# Designing a minibinder against a Pigmentiphaga surface antigen protein

The target is a surface antigen domain-containing protein from Pigmentiphaga.

Target sequence: MKKLVLALGLAGCCTSAFAQPQSAPTREEATQALQNAMQREIQTMNDRQGFDGPAATGVAKSLQVRSLDNCQATGGQGVVCDVTTSADVRGSRREGVNRYEFYQQAGRWEARLPAS

Starting binder sequence: MEQKLIQKSILIGKNGEKFYVKAYRNSDGSITITVKEEGSDKELRLIIESDGTFEEKVKVIFEILKKIYPDIEDDEDIKAMFMFVFHKFSKLIQ

Computed backbone of the complex, before any changes:
């Protein structure tokens, strides 16, 4: 029995063209989102306080998300997670944990502090 | 006096120490920040006044950083560390 015509009709050649939205960012996506958010805050601080940009920029560029835990949907398109971050502070690796909200905007993950 | 917990973070010291940092909004609009090292019964408390200047509020955060990271004495290192934690506290300052 040769039903290859039906297989071609199902030949999900269209499935790869329509990626499904992710419910939470990967570590790499969260890293990029937080780096971008921190860069915007650095610019705000430099505009107001004249902070030295090289030291602060170095922190933002070295920031890494090491884990996302306990992620919970916000009821909209966002998710709030416990995020372990690390960054180099002038040659010393520092760590912290905080809750962050991640949401997609124009196909990119963004980060902000959660409302609560 | 009523206080509302509005933020909590864990900061990790150079030797792996955990510092629990909490921020509360007080009924008068000021912010109380508490810092407690895991395993210690001592708690540092600082207040950010609602009518303080931006610079005065930043100074409170610097005091916290100097307590958590006493090995950082260079002004540029404090500023860099401030930016690492500032994203966590930005709403408390403005």
């Amino acid at each position: 029995m040769k039903k290859l015509v039906l297989a071609l009709g199902l030949a999900g050649c269209c499935t790869s063209a329509f990626a499904q939205p992710q419910s939470a960012p990967t570590r790499e996506e969260a890293t990029q989102a937080l780096q971008n958010a921190m860069q915007r805050e650095i610019q705000t601080m430099n505009d107001r306080q004249g902070f030295d940009g090289p030291a602060a920029t170095g922190v933002a560029k070295s920031l890494q998300v090491r884990s996302l835990d306990n992620c919970q949907a916000t009821g909209g398109q966002g998710v709030v997670c416990d995020v372990t971050t690390s960054a180099d502070v002038r040659g010393s690796r520092r760590e912290g944990v905080n809750r962050y909200e991640f949401y997609q905007q124009a196909g990119r993950w963004e980060a902000r502090l959660p409302a609560s | 006096m009523e206080q509302k917990l509005i933020q909590k973070s864990i900061l990790i010291g150079k030797n792996g120490e955990k510092f629990y940092v909490k921020a509360y909004r007080n009924s008068d609009g000021s912010i109380t920040i508490t810092v407690k090292e895991e395993g210690s019964d001592k708690e540092l408390r600082l207040i950010i006044e609602s009518d303080g200047t931006f610079e005065e509020k930043v100074k409170v955060i610097f005091e916290i950083l100097k307590k958590i990271y006493p090995d950082i004495e260079d002004d540029e290192d404090i500023k860099a560390m401030f930016m690492f934690v500032f994203h966590k506290f930005s709403k408390l300052i403005q």

All structures and binding changes described here are computed predictions, not measurements.

## The second helix and its flanking loops

In round 1 the binder is modified through Asp71Glu and Phe82Leu, and its predicted affinity rises. The longer acid at loop position 71 keeps the salt bridge to target Arg94. In the second helix, Leu82 retains target Phe51 but gives up Met45, while binder Met83 gains contact with target Val59. Neither substitution can be credited alone, and both enter the working design.

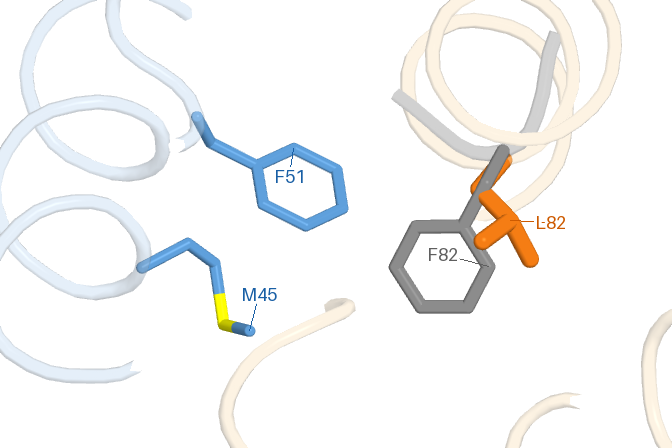
Phe82Leu beside target Met45 and Phe51, with the old side chain gray, the new one orange and target residues blue. These views use one predicted model apiece and draw its polar contacts as dashes; the text goes by what most predictions agree on, which may be fewer bonds.

In round 2, the Lys79Ala and Phe89Met variant seems, in the model, to bind less strongly than the working design. Helix position 79 still meets target Phe51 as alanine. Loop position 89, however, trades its nonpolar contacts with target Met45 and Phe51 for a glancing one with Glu41, which may contribute to the loss.

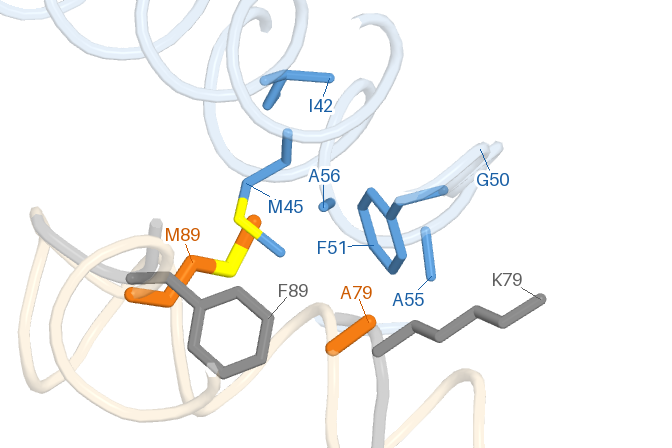
Lys79Ala and Phe89Met among target Ile42, Met45, Phe51 and Ala55.

The modeled complex of round 3 suggests that Lys8Glu, Asp74Glu and Phe84Tyr loosen binding. Strand position 8 stays peripheral, and loop position 74 loses its salt bridge to target Arg90. Tyr84 remains against target Val59 and Ala87 and adds hydrogen bonds to Thr85 and the nearby backbone. Burying a hydroxyl may cost more than those bonds repay, but the lost salt bridge could equally be responsible.

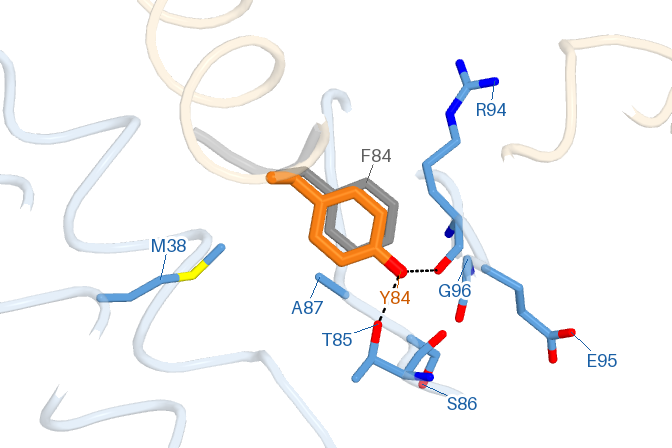
Phe84Tyr with target Met38, Thr85, Ala87, Arg94 and Gly96.

Carrying Lys8Ser and Lys79Leu in round 4, the binder is predicted to bind worse than the working design. Ser8 only grazes the target strand, as lysine does, and Leu79 preserves contact with target Phe51, although binder Phe89 loses it. These small shifts offer no clear explanation.

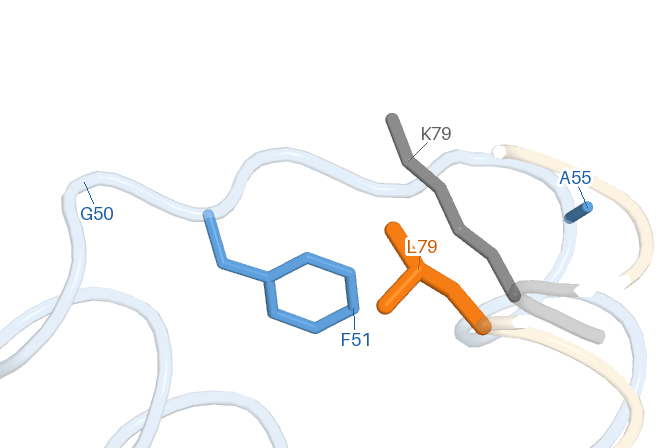
Lys79Leu near target Gly50, Phe51 and Ala55.

In round 5, there is reason to expect that His87Met makes binding weaker. This loop histidine rests against target Met38 and Tyr100 and hydrogen-bonds to the tyrosine. Methionine touches target Ala37 and Tyr100 without that bond, and farther away the backbone pairing of binder Ile12 with target Glu95 is lost. The site may prefer a flat ring to a flexible chain.

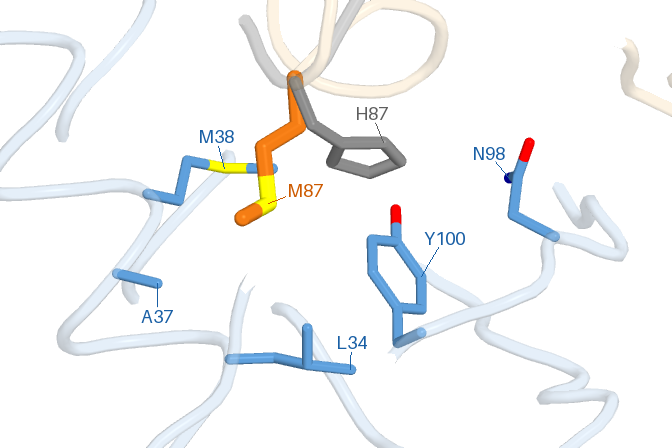
His87Met with target Ala37, Met38 and Tyr100.

## The second helix and the C-terminal tail

If Met81Ala, Leu82Phe and Gln94Leu are applied, as in round 6, predicted binding goes up. Ala81 largely withdraws from target Val89, the restored Phe82 regains target Met45, and the terminal Leu94 reaches target Thr44, where glutamine has no stable partner. These additions may outweigh the departure of binder Phe89 from target Met45 and Phe51. All three substitutions are carried forward, their separate shares unknown.

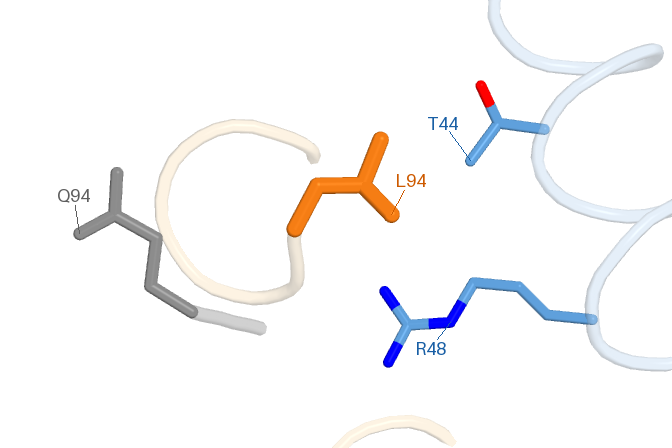
Gln94Leu near target Thr44 and Arg48, with the old binder laid onto the new pose.

Round 7 modifies the binder through Glu76Ile, and its computed affinity falls steeply. Glu76, early in the second helix, lies against target Ala55, which isoleucine only brushes, and binder Phe82 loses target Phe51. Glutamate suits the start of a helix better than a β-branched residue does, so the cost may lie partly in the helix itself.

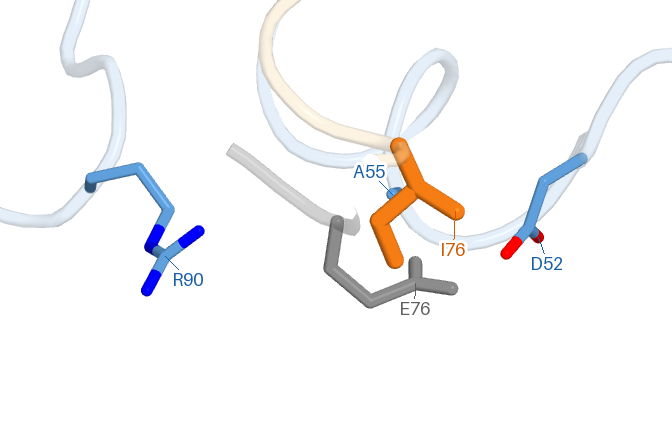
Glu76Ile with target Asp52, Ala55 and Arg90.

The Phe89Leu variant of round 8 appears in the prediction to bind more strongly than the working design. By now Phe89 merely skims target Leu113, whereas leucine settles against it, with no contact changes elsewhere. The smaller aliphatic side chain probably fits this nonpolar spot better, and it is kept.

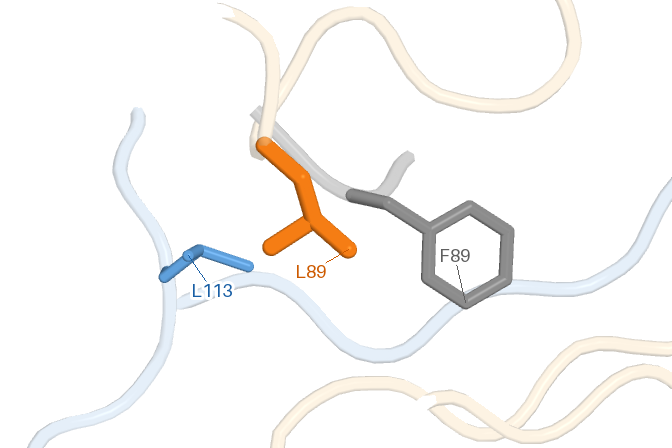
Phe89Leu beside target Leu113.

## In and around the face that meets target Arg90 and Arg94

For round 9, the modeled complex suggests that Gly13Ser and Ser50Pro greatly loosen binding. Strand position 13 loses a faint contact with target Arg94, and loop position 50 has no lasting target contact in either form. The contacts explain little, though replacing glycine or introducing proline restricts the backbone and could strain the binder's fold.

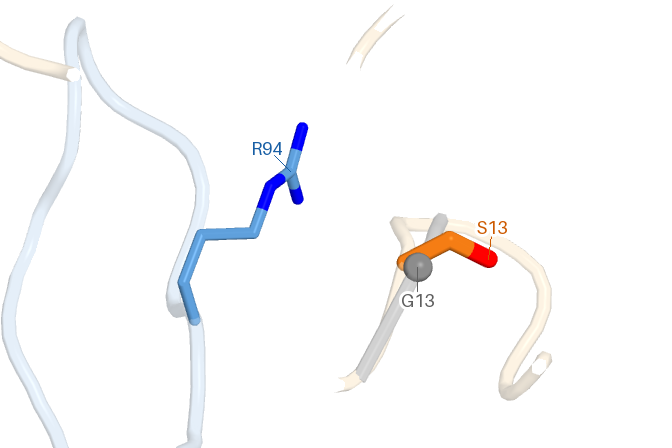
Gly13Ser beside target Arg94.

With Glu76Ala and Phe84Leu in round 10, the binder is expected to bind far worse than the working design. Ala76 lets go of target Ala55. Phe84 spans target Val59 and the strands bearing Ala87, Val89 and Arg94, while leucine reaches only Met38 and Val59. Losing the broad ring is plausibly costly, but round 7 shows that changing position 76 alone can do great harm.

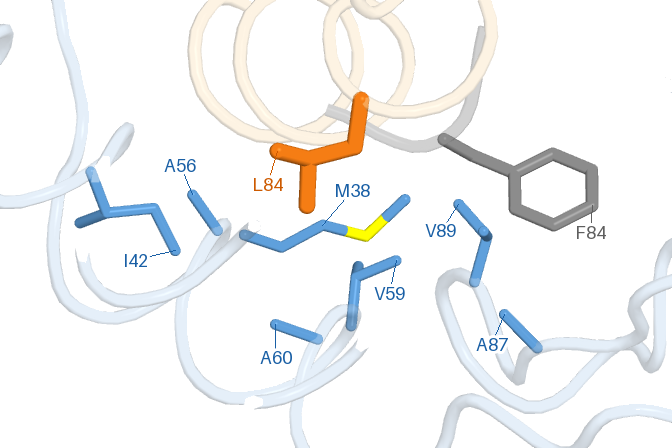
Phe84Leu among target Met38, Val59, Ala87 and Val89.

Round 11 gives reason to expect that Lys66Glu makes binding much weaker. Neither residue at this first-helix position steadily touches the target, and the only contact lost is between binder Ala80 and target Arg90. That hardly accounts for so large an effect; the charge reversal may disturb the binder internally.

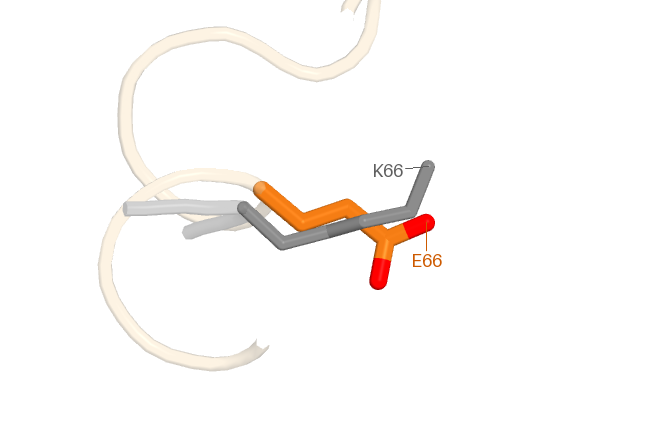
Lys66Glu, with no target residue close enough to be drawn.

If Leu11Val and Asp77Asn are applied, as in round 12, predicted binding goes down sharply. Strand position 11 remains marginal to target Glu95 and Gly96. In the second helix, Asn77 still lies against target Arg90, but a neutral amide cannot keep the salt bridge. Charge probably matters here, although an effect of binder Val11 cannot be excluded.

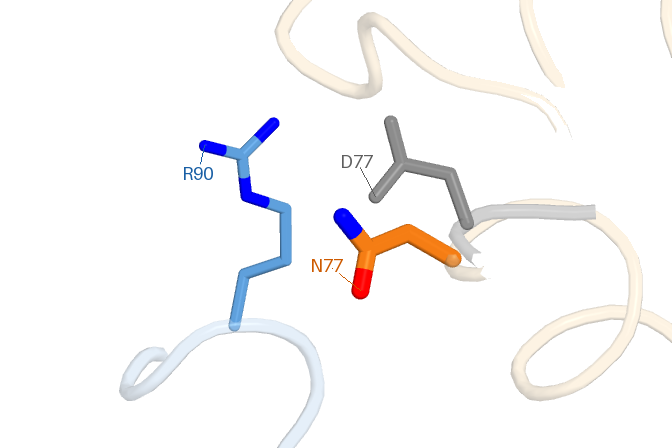
Asp77Asn beside target Arg90.

## The tail and the first strand

Round 13 alters the binder through His87Phe and Ser90Ile, and its modeled affinity rises. Phe87 gives up the hydrogen bond to target Tyr100 but keeps touching Met38 and Tyr100 and extends to Ala37, Glu41 and Leu113. Ile90 exchanges a hydrogen bond to target Glu41 for packing against it, and retains Met45. Broader nonpolar contact seems to repay the lost bonds, in keeping with the ring preference inferred in round 5. The pair joins the working design, with neither tested alone.

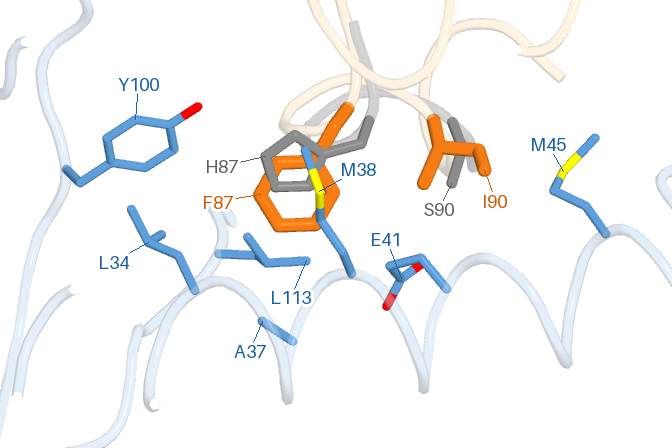
His87Phe and Ser90Ile with target Ala37, Met38, Glu41, Met45, Tyr100 and Leu113.

In round 14, the Ser9Asn and Asp77Gly variant seems by computation to bind less strongly than the working design. Asn9, on the first strand, adds a hydrogen bond to target Asn98, while binder Lys88 loses its own bond to that residue. Gly77 forfeits the salt bridge to target Arg90 and may also destabilize the helix. As in round 12, removing this acid accompanies a decline.

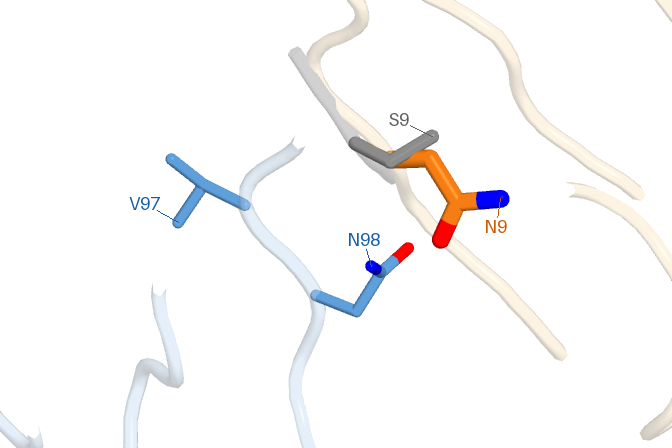
Ser9Asn beside target Val97 and Asn98.

Modeling in round 15 suggests that Ser9Tyr and Ile10Trp loosen binding drastically. In the working design, Ser9 touches target Asn98 and Ile10 pairs its backbone with target Val97. The variant cannot be placed reliably on the target, so its contacts are unknown. The bulky aromatic rings may disrupt the strand pairing or the binder's fold.

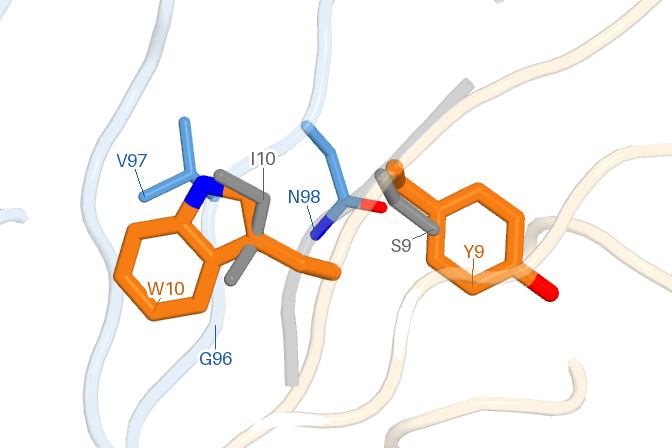
Ser9Tyr and Ile10Trp with target Gly96, Val97 and Asn98.

In round 16, Lys88Val is expected to make binding much weaker. From the tail, Lys88 hydrogen-bonds to target Asn98 and the backbone of Arg99, and lies along Tyr100 and Pro114. Valine touches target Tyr100 and Leu113 but makes neither bond, suggesting that this site favors a long side chain with a polar tip.

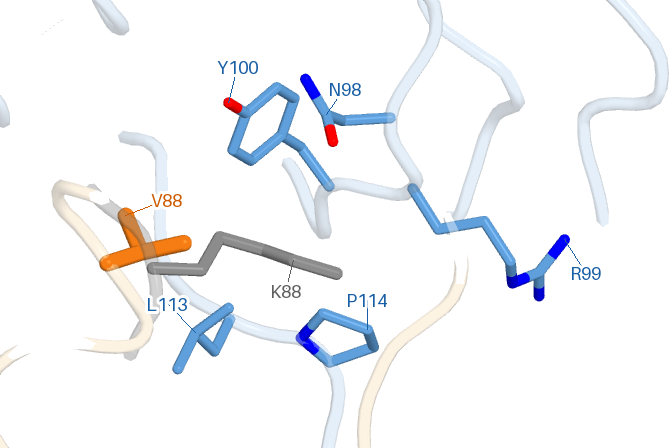
Lys88Val with target Asn98, Arg99, Tyr100, Leu113 and Pro114.

## The whole interface

The best design is that of round 13, which is predicted to bind far better than the starting binder and has a confidently modeled interface. It carries Asp71Glu, Met81Ala, His87Phe, Phe89Leu, Ser90Ile and Gln94Leu, with position 82 back to phenylalanine.

Final binder sequence: MEQKLIQKSILIGKNGEKFYVKAYRNSDGSITITVKEEGSDKELRLIIESDGTFEEKVKVIFEILKKIYPEIEDDEDIKAAFMFVFFKLIKLIL

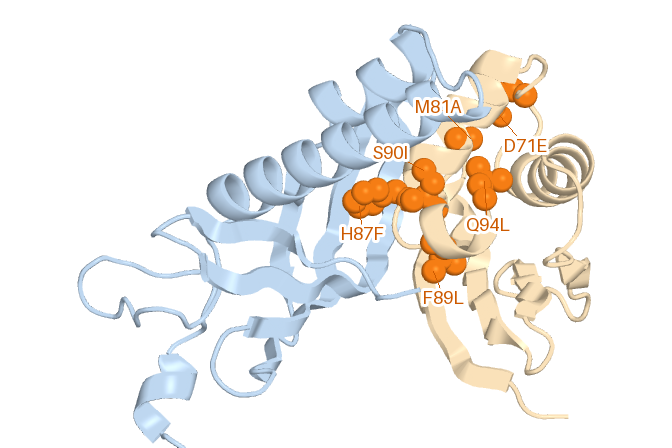
The final complex, with the target pale blue, the binder pale orange and side chains that differ from the start as orange spheres.

The predictions favor a binder that pairs the backbone of Ile10 and Ile12 with target Val97 and Glu95 and presents a broad nonpolar face alongside. On that face, binder Phe82 meets target Phe51, binder Met83 and Phe84 surround target Val59, and binder Phe87 spans target Met38 and Tyr100. Aliphatic residues suit tail positions 89, 90 and 94, although only Leu89 is tested alone.

Around this core, the model favors acids at binder positions 71, 74 and 77 facing target Arg94 and Arg90, glutamate at binder position 76, and binder Lys88 reaching target Asn98. It argues most directly against Lys66Glu, Glu76Ile, His87Met and Lys88Val. Less certainly, because they come with other substitutions, it also disfavors neutralizing Asp77, replacing Phe84 or Lys79, crowding positions 9 and 10 with aromatic rings, and restricting the backbone at positions 13 and 50.